# Side-chain replacements in a nanobody designed against an antibiotic biosynthesis monooxygenase

The target was an antibiotic biosynthesis monooxygenase from Thermodesulfobacteriota.

Target sequence: MWIEAITVRTARLGQCVQLLEDMAAFREQGAIAGPLWFACYRNLEVENEICVHLAWKAEFQVMARTDCGLLIARRFARHGLVHHTLWKQTAYTCFK

Starting nanobody, numbered sequentially: EVQLVESGGGLVQAGGSLRLSCVASGITSDLDFVAWYRQPPGNERDWVATIINDSTKYADSVKGRFTVSRDNAKNTLYLQMNSLEPEDTATYYCWDFVEDIWGQGTLVTVSS

Backbone model:
Amino acid sequence: MWIEAITVRTARLGQCVQLLEDMAAFREQGAIAGPLWFACYRNLEVENEICVHLAWKAEFQVMARTDCGLLIARRFARHGLVHHTLWKQTAYTCFK
Amino acid sequence: EVQLVESGGGLVQAGGSLRLSCVASGITSDLDFVAWYRQPPGNERDWVATIINDSTKYADSVKGRFTVSRDNAKNTLYLQMNSLEPEDTATYYCWDFVEDIWGQGTLVTVSS
Repeated sequence: MWIEAITVRTARLGQCVQLLEDMAAFREQGAIAGPLWFACYRNLEVENEICVHLAWKAEFQVMARTDCGLLIARRFARHGLVHHTLWKQTAYTCFK
Repeated sequence: EVQLVESGGGLVQAGGSLRLSCVASGITSDLDFVAWYRQPPGNERDWVATIINDSTKYADSVKGRFTVSRDNAKNTLYLQMNSLEPEDTATYYCWDFVEDIWGQGTLVTVSS
């Protein structure tokens, strides 16, 4: 599994909730060939910063930002400075 | 400033056809993620059709009757509506995901 992360500063909290609703609706409608899951996070230390994680299968496209991620990044660029990164999982441990 | 303007709505008989247009101005993209929604009188807005890049999707209620298309040279989104039914009566809106903006809407009335 690998993660595509898109962060923006100066985003409003409502923007994050609305994005989740828009993405969930389009996935349910079959409009997006999408990630395994996505999540939106509010930065607990820096106000007005949110991050979206798109989780992809390990065999799905490597070395490039996805069309889905690029659309989200372009939407966020209207509201502030965007940081768009790719993360490969190298280890996993579940603590109970 | 980015703006979406719908047109082509009107009164039409059941079984008839209508073509809606949504013209985008002030955008910097090619309408890569756009959708049509409709709001029947006194009801909530319902999804109709979506274009994401080269892929199109339709609500079950309009599948086979409606066709969404795009002309990037004109920055215009289209909705071709055929075999119209009274249940298709609504104000139709276009929406751009990237700009997160809506048009003003165009009213379609289908008489029986």

Every structure, gain and loss described here was computed rather than measured.

## CDR2 and the CDR3 contacts with the target helices

The first variant, D54R/V98I, was predicted to bind better than the starting design. In CDR3, V98 had rested against target R74, and the larger isoleucine also reached target L71. CDR2 position 54 made no lasting target contact before or after, and binder S29 lost its hydrogen bond to target R74. The added nonpolar packing is a plausible cause, although neither replacement was tested alone. Both were carried into the running best.

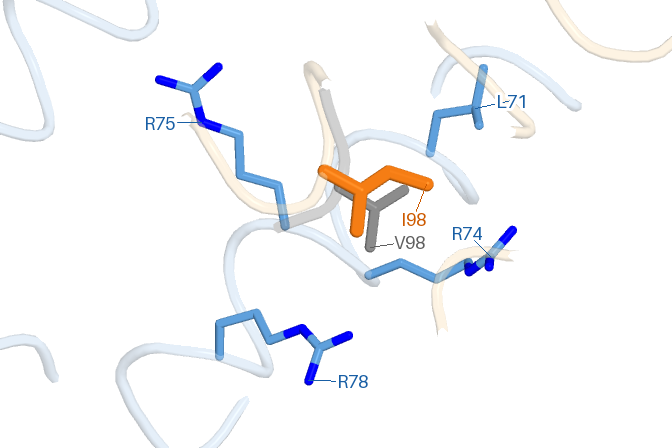
V98I near target L71, R74, R75 and R78, with the old side chain in gray, the new one in orange and target residues in blue. Each close-up shows one of several predicted models, with close polar atoms joined by dashes; the text follows the consensus of the predictions, so the two can differ.

K57Y/F97W had a strongly negative predicted effect and was discarded. In the running best, K57 in CDR2 lay against target loop residues G30 and A31. F97 in CDR3 sat among target L19, D22, F26, L71, I72 and R75, with a backbone hydrogen bond to R75. The variant could not be placed reliably on the target, so the loss could not be traced to either replacement.

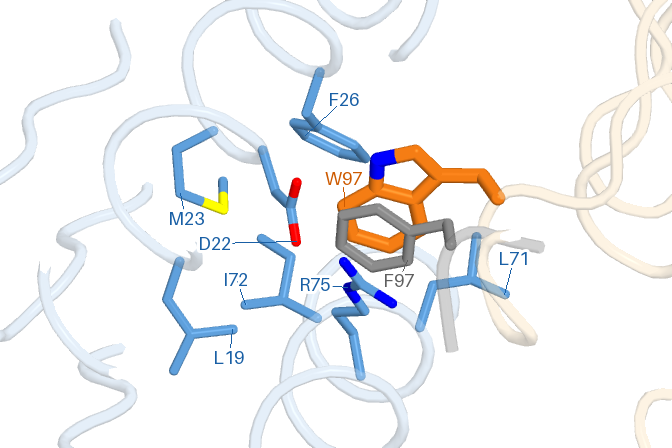
F97W among target L19, D22, M23, F26, L71, I72 and R75.

With I52S, the modelled interface deteriorated, and isoleucine was retained. This CDR2 residue had packed against target I32, whereas serine made no persistent contact. A small polar side chain probably could not replace the hydrophobic contact between the two isoleucines.

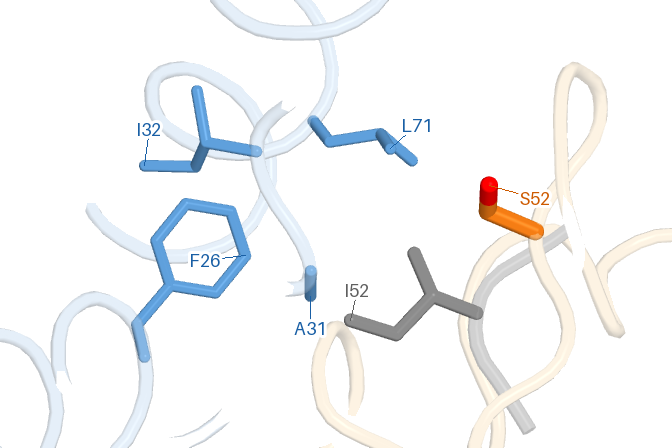
I52S beside target F26, A31, I32 and L71.

## Binder positions 53 and 99 and their surroundings

N53D/E99R was predicted to bind far worse and was dropped. N53 in CDR2 had only grazed target D67 and L71, while E99 in CDR3 formed a salt bridge with target R78. No dependable model of the new complex emerged. Each replacement could have brought like charges together, aspartate near target D67 and arginine near target R78.

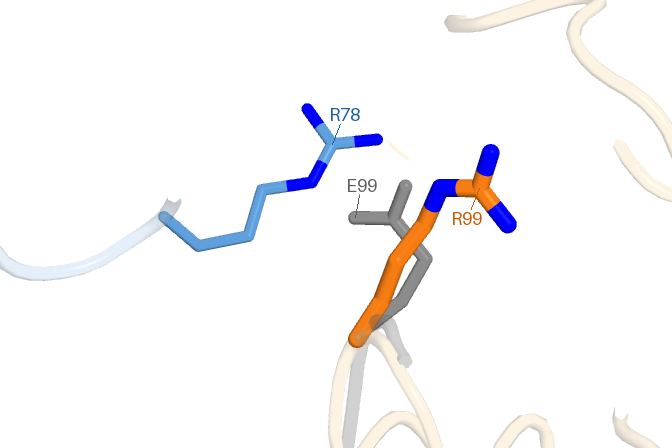
E99R near target R78, with the variant laid onto the earlier design's pose.

N53D alone also had a large negative predicted effect, leaving the running best unchanged. The binding arrangement was again uncertain, so this replacement was damaging even with binder E99 intact. Aspartate is close to asparagine in size, which points to its charge: a carboxylate would probably be unwelcome beside the target's acidic D67 and nonpolar L71.

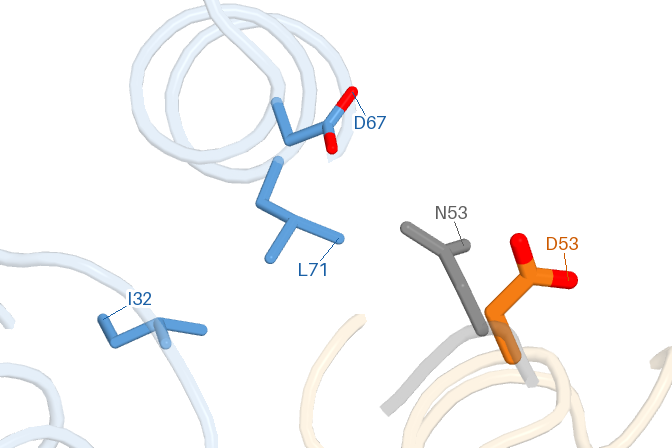
N53D beside target I32, D67 and L71.

N53F/Y58L improved the modelled interface and became the running best. Phenylalanine packed against target D67 and L71, which asparagine had scarcely reached, while CDR2 position 58 had no stable target contact with either side chain. A larger, uncharged ring probably suited this stretch of target helix, though an indirect contribution from Y58L could not be excluded.

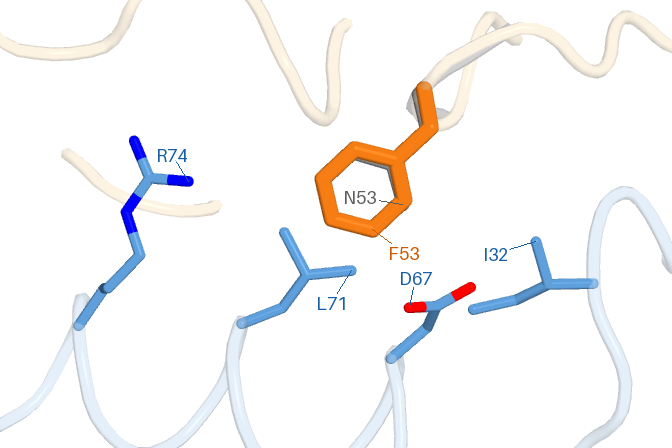
N53F beside target I32, D67, L71 and R74.

E99H was predicted to bind much worse, and glutamate stayed. E99 had held target R78 through both a salt bridge and a backbone hydrogen bond, and the histidine variant had no well-defined placement. Histidine is shorter and mostly neutral, so the loss of charge pairing was the likely cause.

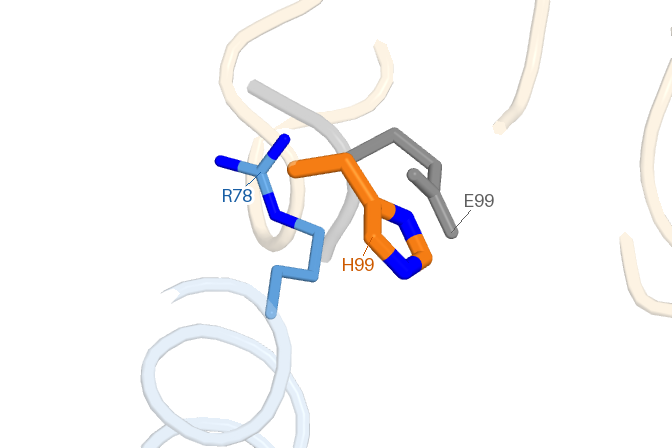
E99H near target R78, with the variant superimposed on the earlier design's pose.

The modelled interface deteriorated sharply with S29R/E99P, which was rejected. In the running best, S29 in CDR1 made a backbone hydrogen bond to target R74, and binder E99 paired with target R78. The variant's contacts were too uncertain to read. Proline removes the negative charge and constrains the backbone, while the new arginine may have been repelled by target R74, but these effects were not separated.

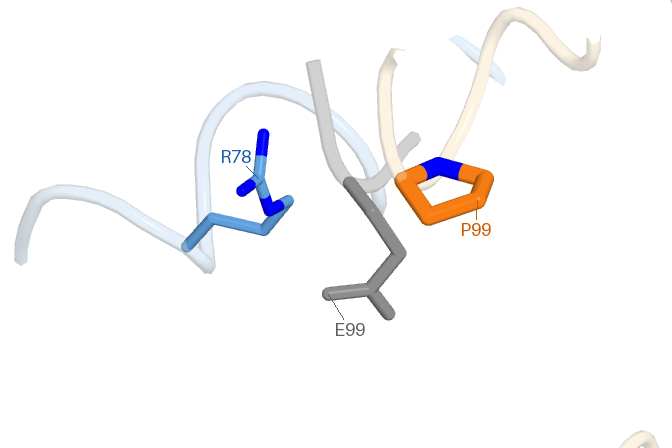
E99P near target R78.

## Packing around target F26, I32 and L71

For I52F, the predicted effect was strongly negative, and the running best stood. Isoleucine had contacted target F26, A31 and I32, whereas phenylalanine contacted I32 and L71. Elsewhere, binder Y37 lost a hydrogen bond to target Q29, and binder S55 and F97 lost contact with target A31 and D22, respectively. Binder T50, W95 and F97 gained contact with target A31, F26 and M23, in that order. This redistribution suggests that the bulky ring shifted the binder into a poorer fit.

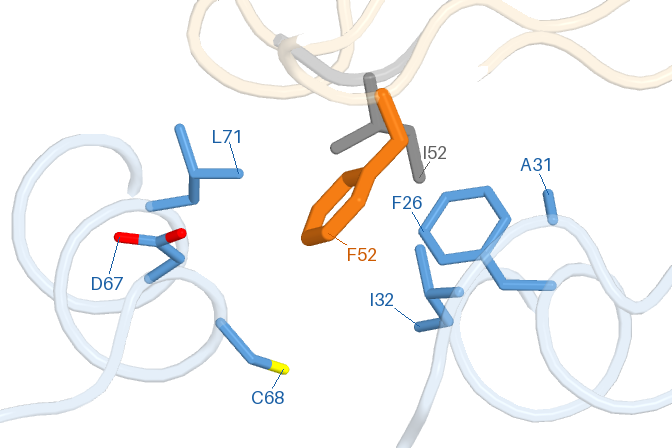
I52F among target F26, A31, I32, D67, C68 and L71.

F33L/K57W was predicted to bind far worse and was set aside. F33 in CDR1 had packed against target F26 and L71, and binder K57 against target Q29 and G30. The variant yielded no trustworthy complex. Leucine may have covered the hydrophobic patch less fully, or tryptophan may have crowded the target loop.

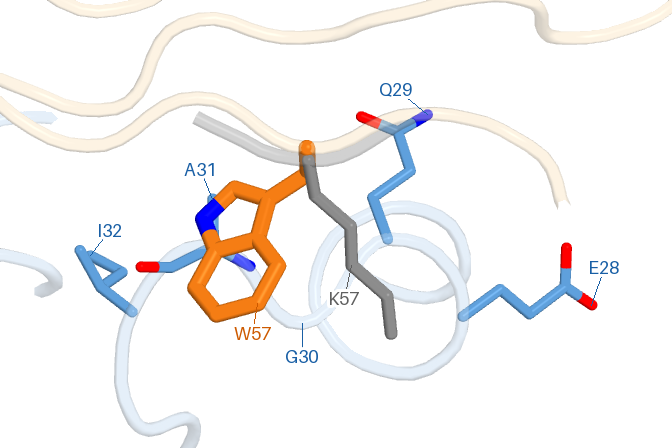
K57W beside target E28, Q29, G30, A31 and I32, with the variant laid onto the earlier design's pose.

F97E/D100G caused a large deterioration of the modelled interface and was not kept. Binder F97 had occupied a largely hydrophobic site that included target L19, F26, L71 and I72. Binder D100 had formed a salt bridge with target R75, despite lying near the like-charged target D22. The new arrangement could not be established, but glutamate would put a charge into that nonpolar site, and glycine would remove the salt bridge.

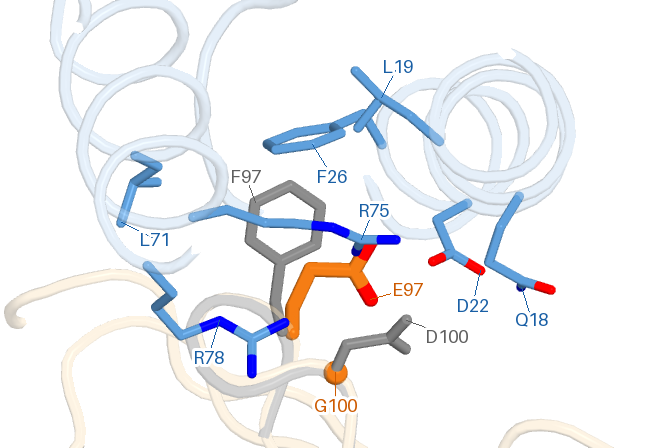
F97E/D100G near target Q18, L19, D22, F26, L71, R75 and R78, with the variant overlaid on the earlier design's pose.

At the same positions, F97P/D100S was predicted to bind much worse and was also discarded. It too lacked a reliable binding geometry. Proline probably could not fill the space left by the aromatic ring, and serine could not form a salt bridge with target R75. Because both positions again changed together, their separate importance remained unresolved.

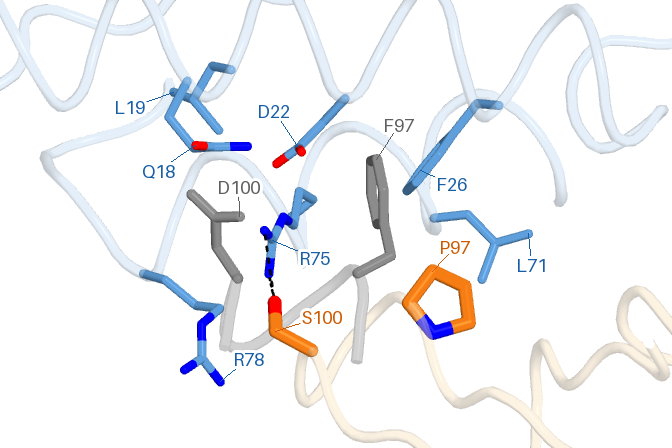
F97P/D100S near target Q18, L19, D22, F26, L71, R75 and R78.

I52L/F53W had a large negative predicted effect, so neither replacement was adopted. Leucine kept contact with target F26 and I32 but exchanged A31 for L71, and binder S55 also lost target A31. Tryptophan met target D67 and L71, as phenylalanine had. A looser hold on the target loop may have contributed, but these modest changes did not explain the size of the loss.

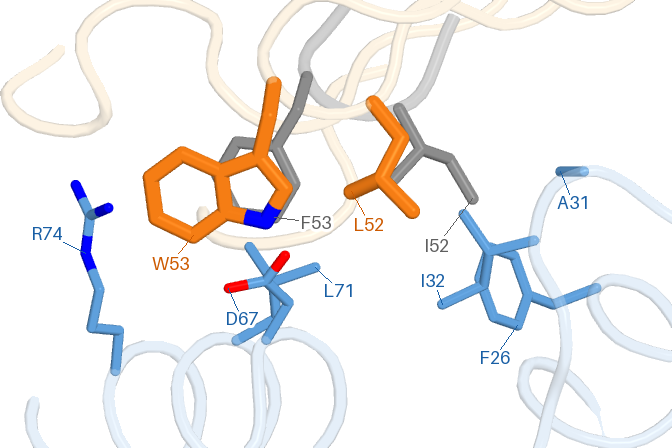
I52L/F53W among target F26, A31, I32, D67, L71 and R74.

## The target loop and the neighboring helical surface

S55R/F97W was predicted to bind better and became the running best. In CDR2, S55 had touched target A31, whereas arginine lay against target A33 and hydrogen-bonded to its backbone. Binder W97 gave up target L19 and L71, gained M23, kept the other contacts of F97 and added a hydrogen bond to target D22. The indole nitrogen offers a donor that phenylalanine lacks, which may suit a hydrophobic site with an acidic edge.

Binder D32 also traded its salt bridge with target R74 for packing against target L71, and binder K57 lost target Q29. Binder T50 and W95 gained target A31 and F26, respectively, and binder D100 was no longer close to target D22. Neither replacement could be credited alone. However, W97 was tolerated here, which casts suspicion on K57Y in the earlier pairing, although other binder residues also differed.

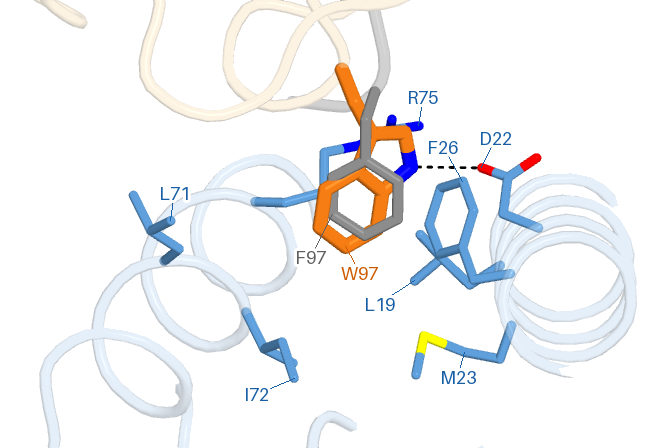
F97W surrounded by target L19, D22, M23, F26, L71, I72 and R75.

The predicted effect of D32E was positive, and it was carried forward. This CDR1 replacement preserved the charge and lengthened the side chain by one methylene group. Both residues packed against target L71, so the contacts did not account for the gain.

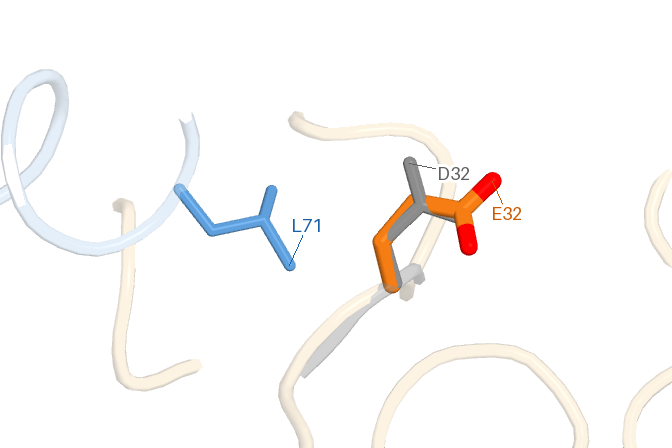
D32E beside target L71.

With K57T, the modelled interface improved, and threonine was kept. Lysine had rested against target G30, whereas threonine only brushed target Q29, G30 and A31. A short, uncharged side chain may fit more easily beside this loop, which would agree with the losses in both variants that placed an aromatic residue here.

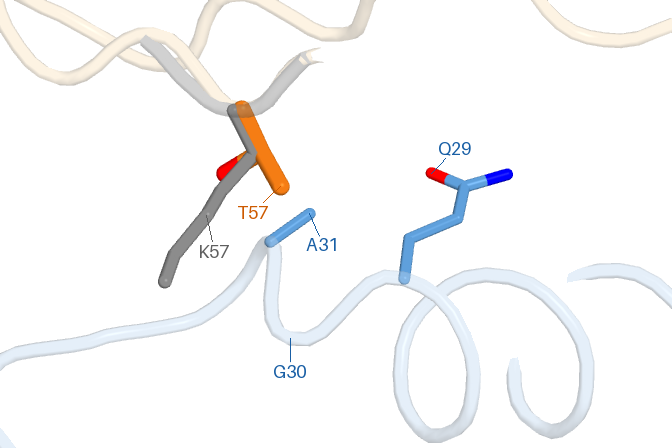
K57T beside target Q29, G30 and A31.

## The interface as a whole

The best design overall carried D32E/N53F/D54R/S55R/K57T/Y58L/F97W/V98I. It was predicted to bind far better than the starting nanobody, and its interface was modelled with confidence.

Final sequence: EVQLVESGGGLVQAGGSLRLSCVASGITSDLEFVAWYRQPPGNERDWVATIIFRRTTLADSVKGRFTVSRDNAKNTLYLQMNSLEPEDTATYYCWDWIEDIWGQGTLVTVSS

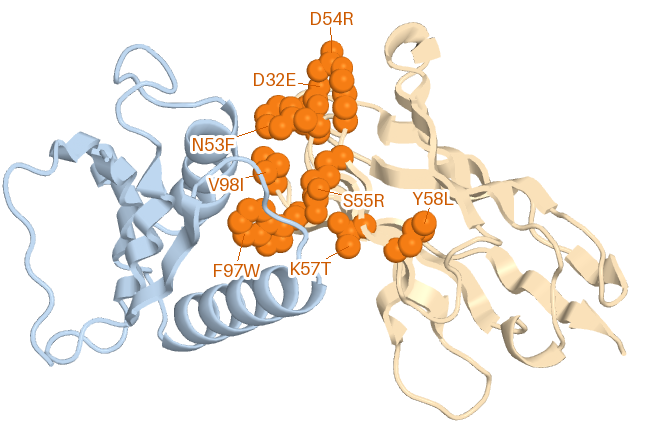
The final complex, with the target in pale blue, the binder in pale orange and side chains that differ from the start as orange spheres.

Against this target, the predictions favored a hydrophobic center bordered by acidic binder residues. In the final model, binder W97 sat among target M23, F26, I72 and R75 and hydrogen-bonded to target D22. Binder E32, F33, F53 and I98 gathered around target L71. Binder E99 formed salt bridges with target R74 and R78, and binder D100 with target R75. Along the target loop, binder I52 packed against A31 and I32, while binder R55 touched A33 and now hydrogen-bonded to the backbone of G30.

The favored binder therefore had aromatic residues at 33, 53 and 97, isoleucines at 52 and 98, acids at 99 and 100, a long hydrogen-bond donor at 55 and a small residue at 57. Single replacements argued against serine or phenylalanine at 52, aspartate at 53 and loss of the acid at 99. With less certainty, paired replacements argued against bulky rings at 57, loss of the rings at 33 or 97, and removal of the acid at 100.